# A minibinder against a ubiquitin-like protein from grasses

A threonine on a loop, just beyond the end of a strand, is the landmark of this binding site. It belongs to the target, a ubiquitin-like domain-containing protein from Pooideae, and its side chain offers both a methyl group for packing and a hydroxyl for hydrogen bonding.

Target sequence, possibly one domain of the protein: MQIYVMETRARWTIALEVDSLDTIDEVKSKIQVKEGFPKVQQCLIFDNKQLDDGKFTLADHNIWRESTILLVLLQPSPTRGTTMRICVRTMDGKEIPLDVESSDTVDDVKMKIYEKDGTRPVQQRLIHEGIRLLDDYTLADYEIEKGDIRSSI

Starting minibinder, 72 residues: NPLPNGTPREREKERLRQPIANTTMVLKMLSVIASYMKKNGGDPEVIAAAEDDFDWNAEKLAQFKARAAAAN

Here is the predicted structure of the unmutated complex.
């Protein structure tokens, strides 16, 4: 069935293909895959209630086809993270090792890539496990602790 | 018939109809949610985010309404 997600800035509404037995956590995962918003920053609201337990299903909340769910996005966390080493792989197969902190924003990572590779941050599109990484969110917001990040234009 | 396809001003006003309605609906929902969560001890970070989104949408609604009024 199809449902709609309306981000609270009234700029866009997306259609999601879901099943009535999908959990709220699975819906948040689908939103993250489609739009890049970190799951931990997503607050879903339906019928004036926050959907705060990710284990309940759409059916448990009486959410049917053509329903509209409101999405409120939380601000990126300023909490200092742990130091880690990641590898950024470019489209041409080049690998760029980086020393980062989990509290670094995606834009901070793009700046570190620019310092080593020369590609300007505005030309970079970073992807981790199929998720597009958005500039204002931290690596911790995406739960990135290790592994590869792929750069795409 | 002086306006069979609408003037540029009338077309702009029609284009603004849906954004005005959507933004008004979002403002009502954010107000209700923020009030409910404050009354029931909701997460302060979610309340603050909802209030920030309310302020942003209120400014956008005023901008849309001003554009629609200028098209009269």
């Amino acid at each position: 069935m199809q449902i709609y997600v309306m981000e609270t800035r009234a700029r866009w509404t997306i259609a999601l293909e879901v099943d009535s037995l999908d959990t709220i956590d699975e819906v948040k995962s689908k939103i993250q895959v489609k739009e890049g918003f970190p799951k931990v920053q997503q607050c879903l609201i339906f019928d004036n209630k926050q959907l705060d337990d990710g284990k309940f299903t759409l059916a448990d909340h009486n959410i049917w086809r053509e329903s509209t769910i409101l999405l409120v996005l939380l601000q990126p966390s300023p909490t200092r993270g742990t130091t880690m080493r990641i590898c950024v792989r470019t489209m041409d197969g080049k690998e760029i090792p980086l020393d980062v902190e989990s509290s670094d924003t995606v834009d901070d990572v793009k700046m570190k890539i620019y310092e080593k590779d020369g590609t300007r941050p505005v030309q970079q599109r970073l992807i981790h496990e199929g998720i597009r990484l958005l500039d204002d969110y931290t690596l911790a917001d995406y739960e990135i602790e290790k592994g590869d990040i792929r750069s795409s234009i | 018939n002086p306006l069979p396809n609408g003037t540029p001003r009338e077309r702009e006003k029609e284009r603004l109809r849906q954004p005005i309605a959507n933004t008004t609906m979002v403002l009502k929902m954010l107000s209700v949610i923020a009030s409910y969560m404050k009354k029931n001890g909701g997460d302060p970070e979610v309340i603050a985010a909802a209030e920030d989104d309310f302020d942003w949408n209120a400014e956008k609604l005023a901008q849309f309404k001003a554009r629609a009024a200028a098209a009269n």

Every structure and every verdict on binding here is computed, not measured.

The threonine is target Thr8, and two binder helices meet it. The first also lies against target Met6, Ile45 and Leu70, while the second reaches target Arg9, Arg11, Cys43 and Leu74. Each mutant is made from, and compared with, the best design so far, called the parent.

## 1. Glutamate at position 30

Glutamate in place of binder Leu30 is expected to reduce affinity. The leucine, on the first helix, rests against target Thr8, whereas the mutant cannot be placed on the target with confidence. A likely reason is the cost of taking a carboxylate out of water to fill a space that held a hydrocarbon.

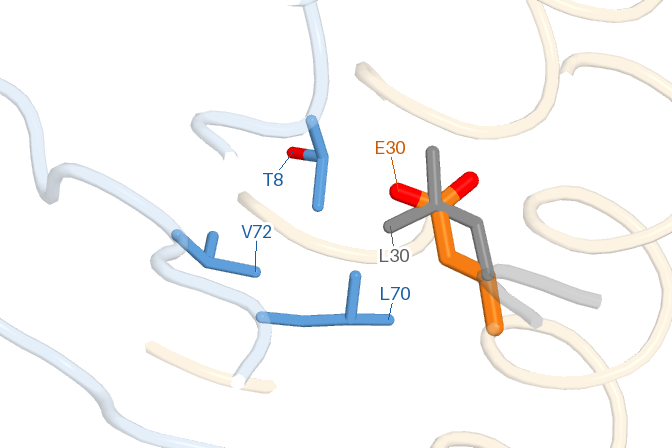
Glutamate (orange) in place of binder Leu30 (gray), with target Thr8, Leu70 and Val72 in blue. Each close-up shows one of several predicted models, with close polar atoms joined by dashes; some don't hold up in repeat predictions, and the text doesn't count them.

## 2. Glutamine at position 33

With glutamine in place of binder Ile33, the mutant ranks worse. The parent's isoleucine meets Ile45 on a target strand, pairing two branched, nonpolar side chains. An amide may suit that contact less well, although there is no reliable model of the new complex to confirm it.

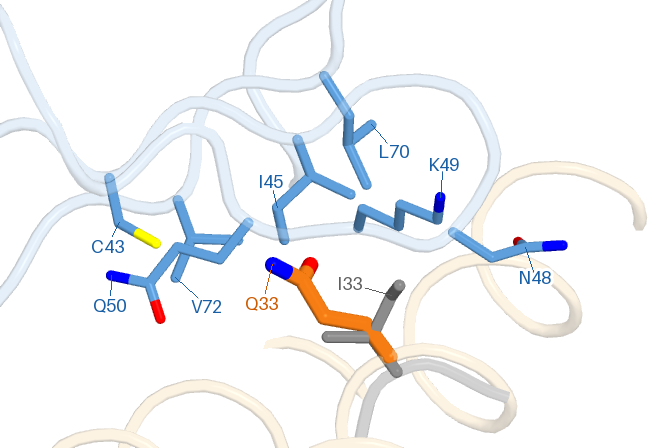
Glutamine in place of binder Ile33, overlaid on the parent's pose near target Ile45, Asn48 and Leu70.

## 3. Positions 30, 53 and 56

The binder takes tyrosine in place of Leu30, histidine in place of Asp53 and tyrosine in place of Trp56, and predicted affinity falls. In the parent, Leu30 touches target Thr8, and Trp56 lies against target Arg9 and Arg11. Binder Asp53, though close to the like charge of target Glu7, hydrogen-bonds to Thr8 and forms a salt bridge with Arg9. Losing that bridge could be costly, but the mutant's placement is uncertain and the three effects cannot be separated.

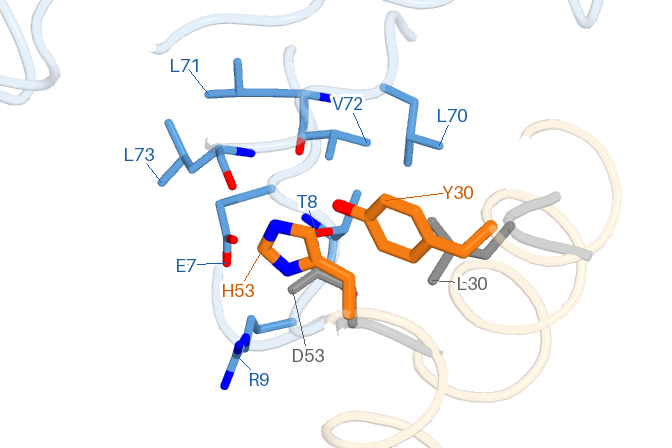
Histidine in place of binder Asp53 and tyrosine in place of Leu30, overlaid on the parent's pose near target Glu7, Thr8, Arg9 and Leu70.

## 4. Aspartate at position 26

Aspartate in place of binder Val26 comes out behind in the prediction. Valine covers target Met6 and Thr8, and with aspartate no dependable binding arrangement emerges. A short, charged side chain is probably hard to keep hydrated so close to the methionine.

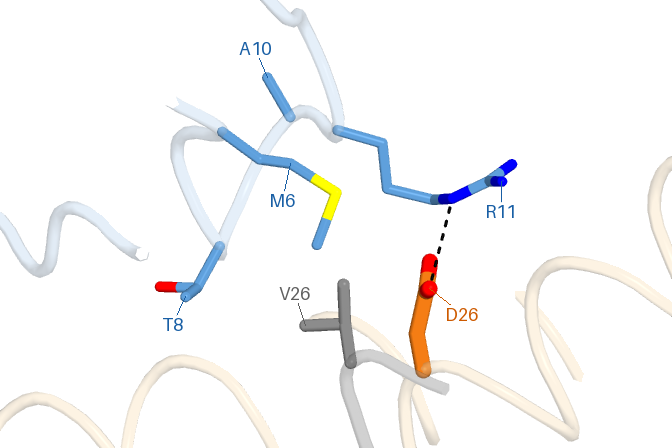
Aspartate in place of binder Val26, with target Met6, Thr8, Ala10 and Arg11.

## 5. Lysine at position 33

Predicted affinity falls with lysine in place of binder Ile33. The replacement brings a long, flexible, positive side chain to the spot where isoleucine touches target Ile45. It may fit poorly there, but the modelled complex is too uncertain to show its contacts.

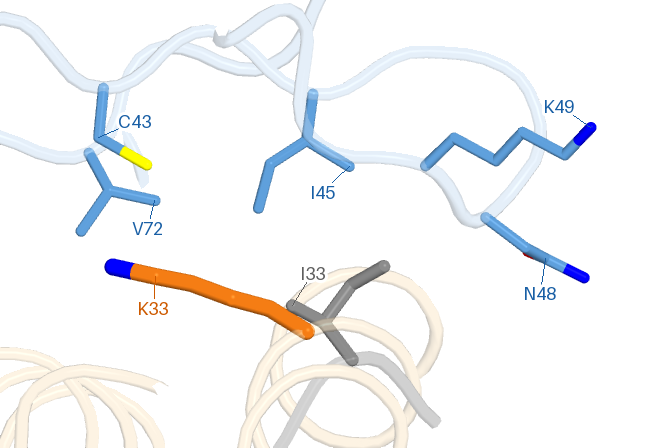
Lysine in place of binder Ile33, with target Ile45, Asn48 and Lys49.

## 6. Histidine at position 46

Histidine in place of binder Val46 ranks worse. The valine, on the second helix, sits against target Cys43. The mutant has no trustworthy pose, so it is only an inference that a larger, more polar ring is awkward in this space.

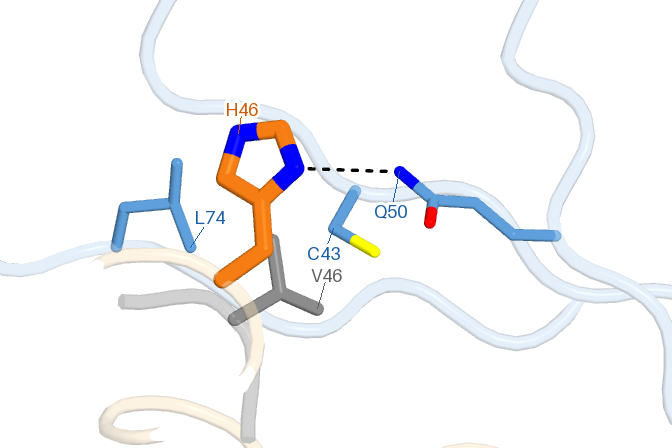
Histidine in place of binder Val46, with target Cys43, Gln50 and Leu74.

## 7. Aspartate at position 33

Aspartate in place of binder Ile33 leaves predicted affinity about the same, and the starting design remains the parent. Aspartate still touches target Ile45, and binder Met37 now joins it there, perhaps in compensation. Glutamine and lysine both rank worse at this position, yet a simple rule against polar residues does not fit all three results.

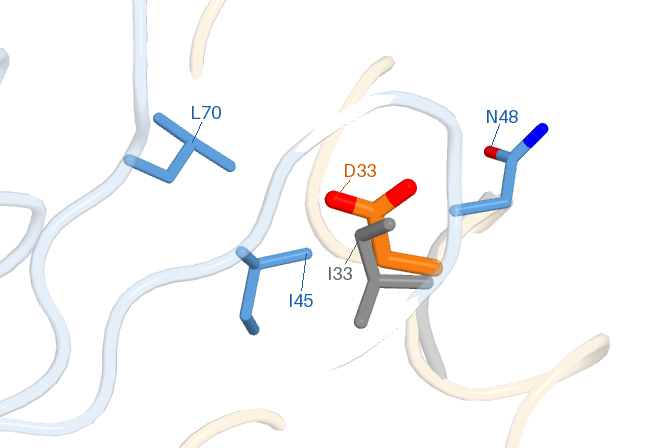
Aspartate in place of binder Ile33, with the parent overlaid on the mutant's pose near target Ile45, Asn48 and Leu70.

## 8. Serine at position 32

Serine in place of binder Val32 is expected to enhance affinity, and this mutant becomes the parent. Valine only grazes Asn48 on a target loop, while serine hydrogen-bonds to it. Binder Ile33 also gains contact with target Leu70. The small hydroxyl side chain suits an amide partner and may let the helix settle more snugly.

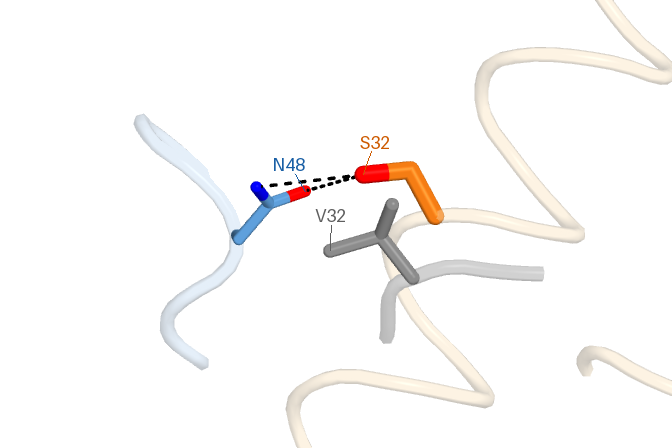
Serine in place of binder Val32, beside target Asn48.

## 9. Glutamate at position 30, with Ser32 present

In the new parent, glutamate in place of binder Leu30 ranks far worse. Once again the leucine that lies against target Thr8 is removed, and no convincing complex is predicted. The hydrogen bond from binder Ser32 evidently does not make a charge here tolerable.

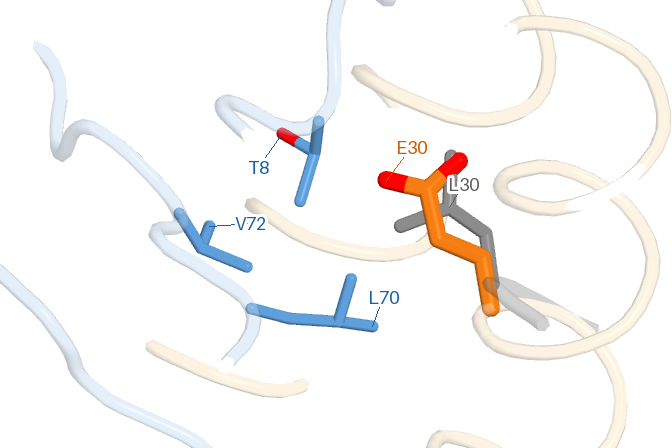
Glutamate in place of binder Leu30, with target Thr8, Leu70 and Val72.

## 10. Positions 26, 37 and 56

Arginine in place of Val26, asparagine in place of Met37 and glutamine in place of Trp56 put the binder far behind in the prediction. The parent's valine contacts target Thr8, its methionine brushes target Asn48 and Gln50, and its tryptophan offers a broad ring to target Arg9 and Arg11. Trading so much nonpolar surface for polar groups may explain the loss, but the mutant's pose is unresolved and no single replacement can be blamed.

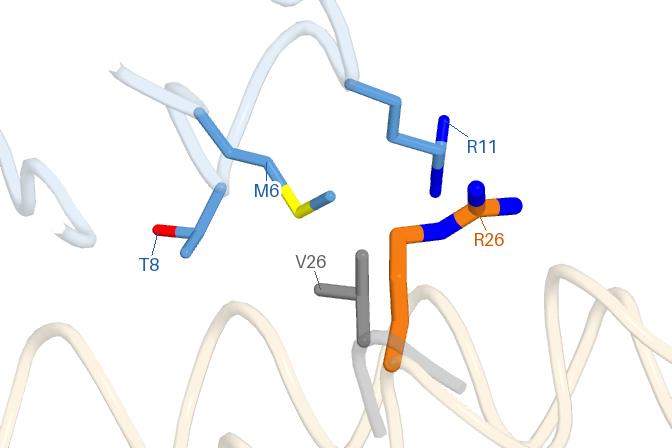
Arginine in place of binder Val26, with target Met6, Thr8 and Arg11.

## 11. Positions 30, 33 and 53

With phenylalanine in place of binder Leu30, leucine in place of Ile33 and proline in place of Asp53, predicted affinity falls steeply. In the parent, Leu30 meets target Thr8, and Ile33 meets target Ile45, Asn48 and Leu70. Proline cannot reproduce the aspartate's hydrogen bond to target Thr8 or its salt bridge to Arg9, and it tends to disrupt helices. It is a plausible culprit, though three changes and no credible pose leave the cause open.

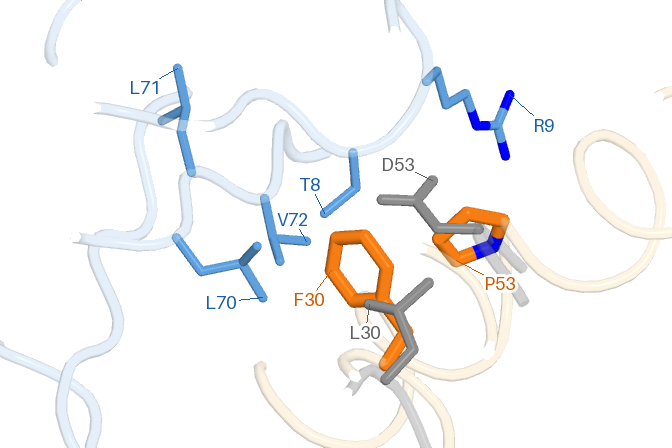
Proline in place of binder Asp53 and phenylalanine in place of Leu30, overlaid on the parent's pose near target Thr8, Arg9 and Leu70.

## 12. Alanine at position 26

Alanine in place of binder Val26 ranks about level with the parent and is not kept. Valine presses against target Thr8, whereas alanine scarcely reaches Met6 and Thr8. Set beside the aspartate result, this suggests that losing bulk here matters less than adding a negative charge.

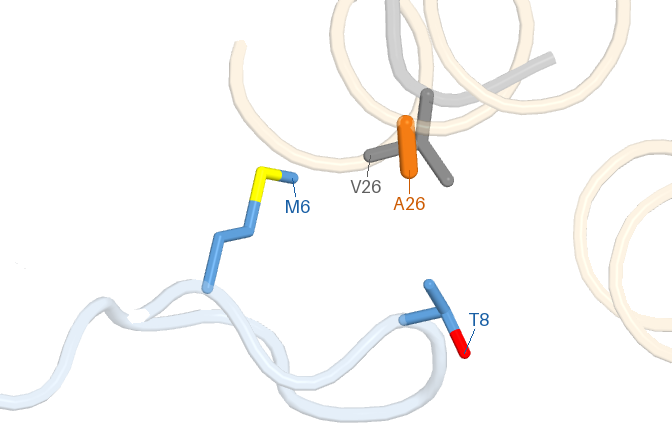
Alanine in place of binder Val26, with target Met6 and Thr8.

## 13. Histidine at position 22

Histidine in place of binder Asn22 comes out ahead in the prediction and is carried forward. Asparagine has no consistent partner on the target. Histidine lies against target Met6, Arg11 and Trp12 and hydrogen-bonds to the backbone of Ala10. Its ring supplies both a flat surface and polar nitrogens, which probably helps extend the interface over this mixed patch.

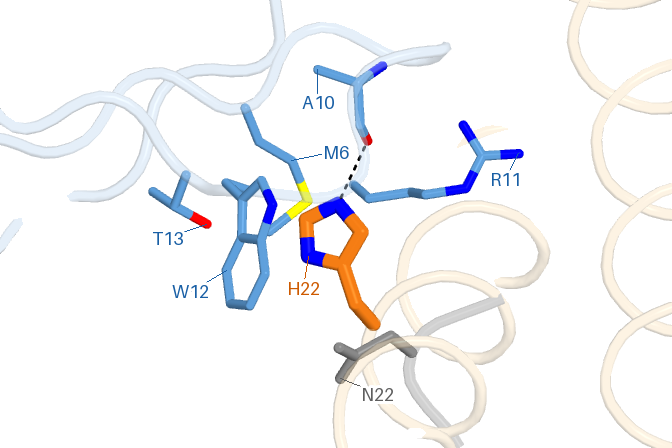
Histidine in place of binder Asn22, with target Met6, Ala10, Arg11 and Trp12.

## 14. Methionine at position 26

Predicted affinity rises with methionine in place of binder Val26, giving a new parent. Valine contacts target Met6 and Thr8; methionine keeps Thr8 and reaches Leu70. Binder His22 loses its packing against target Met6 and Trp12 in this model, so the reach of a longer, flexible, nonpolar chain appears to outweigh losses nearby.

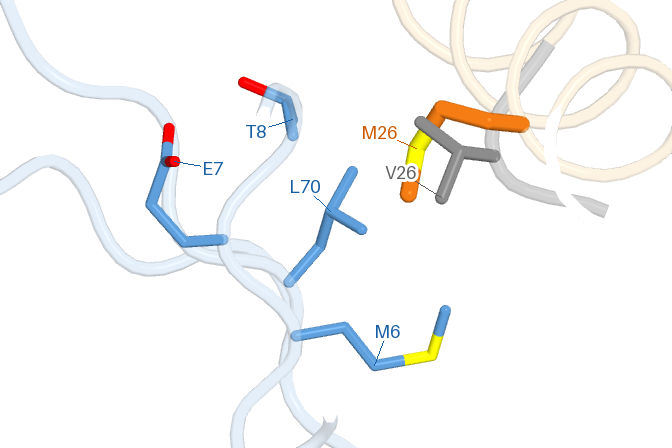
Methionine in place of binder Val26, with target Met6, Thr8 and Leu70.

## 15. Valine at position 49

Valine in place of binder Ala49 makes little difference to predicted affinity, so alanine stays. Alanine skims target Val72, Leu73 and Leu74, while valine makes fuller contact with Val72 and Leu74. The contacts do not explain why the added packing brings no gain.

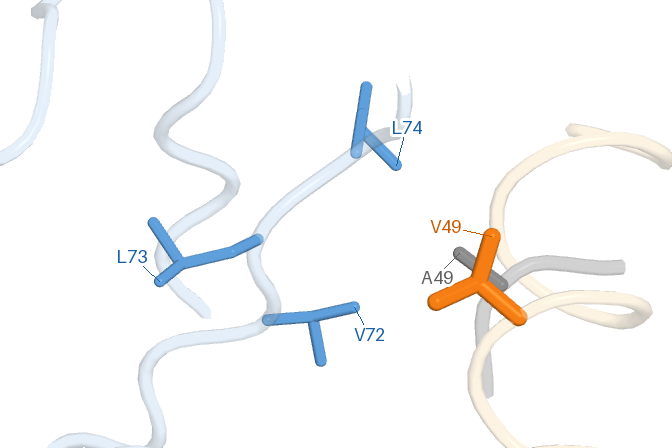
Valine in place of binder Ala49, with target Val72, Leu73 and Leu74.

## 16. Positions 29, 33 and 71

A binder with threonine in place of Met29, valine in place of Ile33 and leucine in place of Ala71 ranks better, and all three replacements pass into the parent. Threonine sits against target Leu70, which the methionine by now hardly touches. Valine retains the isoleucine's contacts with target Ile45 and Asn48 but gives up Leu70. Binder position 71 makes no lasting contact in either form. The two smaller side chains may improve the first helix's fit, but no replacement can be credited individually.

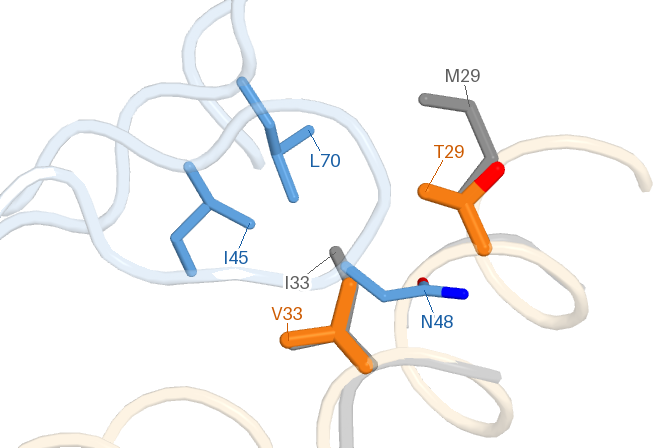
Valine in place of binder Ile33 and threonine in place of Met29, with target Ile45, Asn48 and Leu70.

## 17. Leucine at position 19

Leucine in place of binder Pro19 comes out roughly even in the prediction, and the parent stands. Leucine turns a glancing contact with target Arg11 into closer packing. Covering more of a flexible loop arginine may simply be worth little.

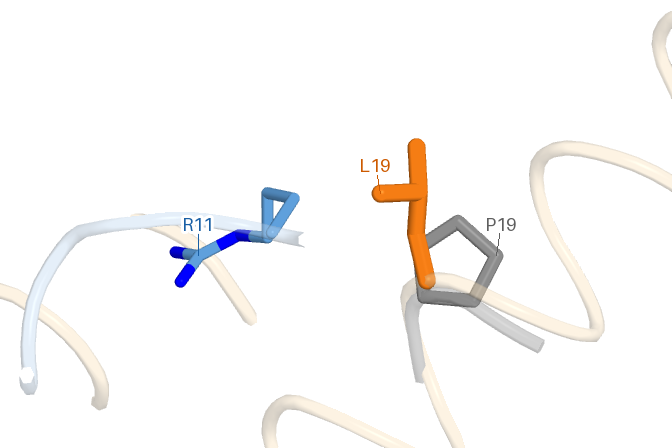
Leucine in place of binder Pro19, beside target Arg11.

## 18. Arginine at position 45

Predicted affinity holds about steady with arginine in place of binder Glu45, and glutamate is retained. Glutamate leans on target Leu74, whereas arginine makes only light contact with target Gln41, Leu74, Gln75 and Ser77. Neither forms a salt bridge to the target, which may be why reversing the charge matters so little.

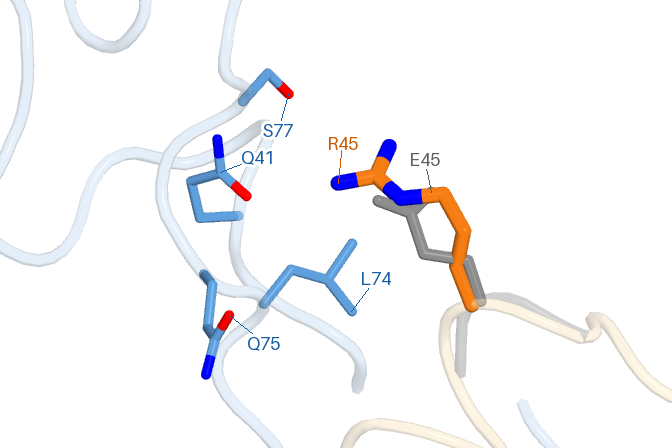
Arginine in place of binder Glu45, with target Gln41, Leu74, Gln75 and Ser77.

## 19. Tyrosine at position 64

Tyrosine in place of binder Phe64 ranks about the same and is not adopted. Phenylalanine lies against target Arg11, while tyrosine only just reaches it. Close packing at this spot seems to contribute little.

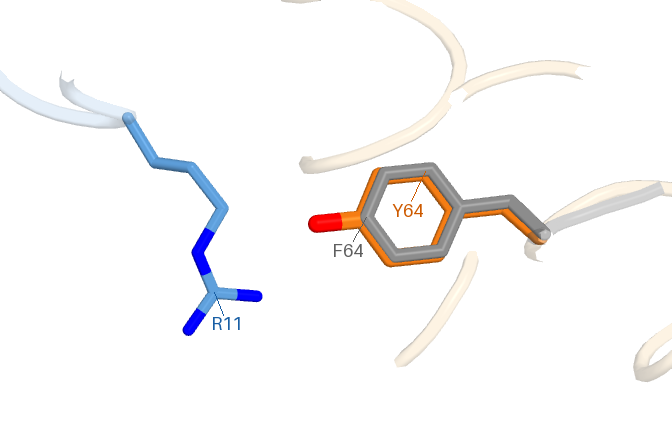
Tyrosine in place of binder Phe64, beside target Arg11.

## The best design and what this target favors

Mutant 16 is the best overall and ranks far better than the start, with a confidently predicted interface. It differs from the starting binder at His22, Met26, Thr29, Ser32, Val33 and Leu71.

Final sequence: NPLPNGTPREREKERLRQPIAHTTMMLKTLSSVASYMKKNGGDPEVIAAAEDDFDWNAEKLAQFKARAAALN

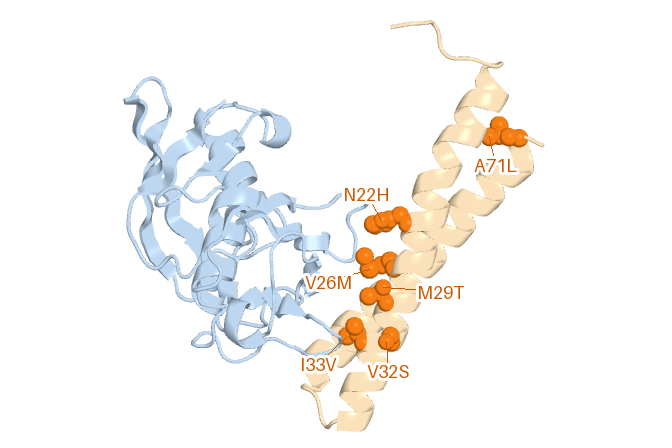
The final complex, with the target pale blue, the binder pale orange and side chains that differ from the start as orange spheres.

The predictions favor a binder that surrounds target Thr8. On the first helix, nonpolar Met26 and Leu30 cover it, and in the final model the methionine also reaches target Met6 and Leu70. On the second, Asp53 hydrogen-bonds to the threonine and pairs with target Arg9, Asn57 bonds to the threonine's backbone, and Trp56 rests on Arg9. Support for these last three is indirect, since none is replaced alone.

Along the target's strands, the favored design uses compact, branched side chains: binder Thr29 against target Leu70, Val33 against Ile45, and Val46 against Cys43. Toward the loops, the predictions reward hydrogen-bonding partners, with binder His22 at the backbone of target Ala10 and Ser32 at Asn48. Extra packing from binder position 19 or 49 brings no clear gain.

The binder replacements that the predictions disfavor are aspartate at 26, glutamate at 30, glutamine or lysine at 33 (although aspartate is tolerated there), histidine at 46, and the tested combinations that remove Asp53 or Trp56.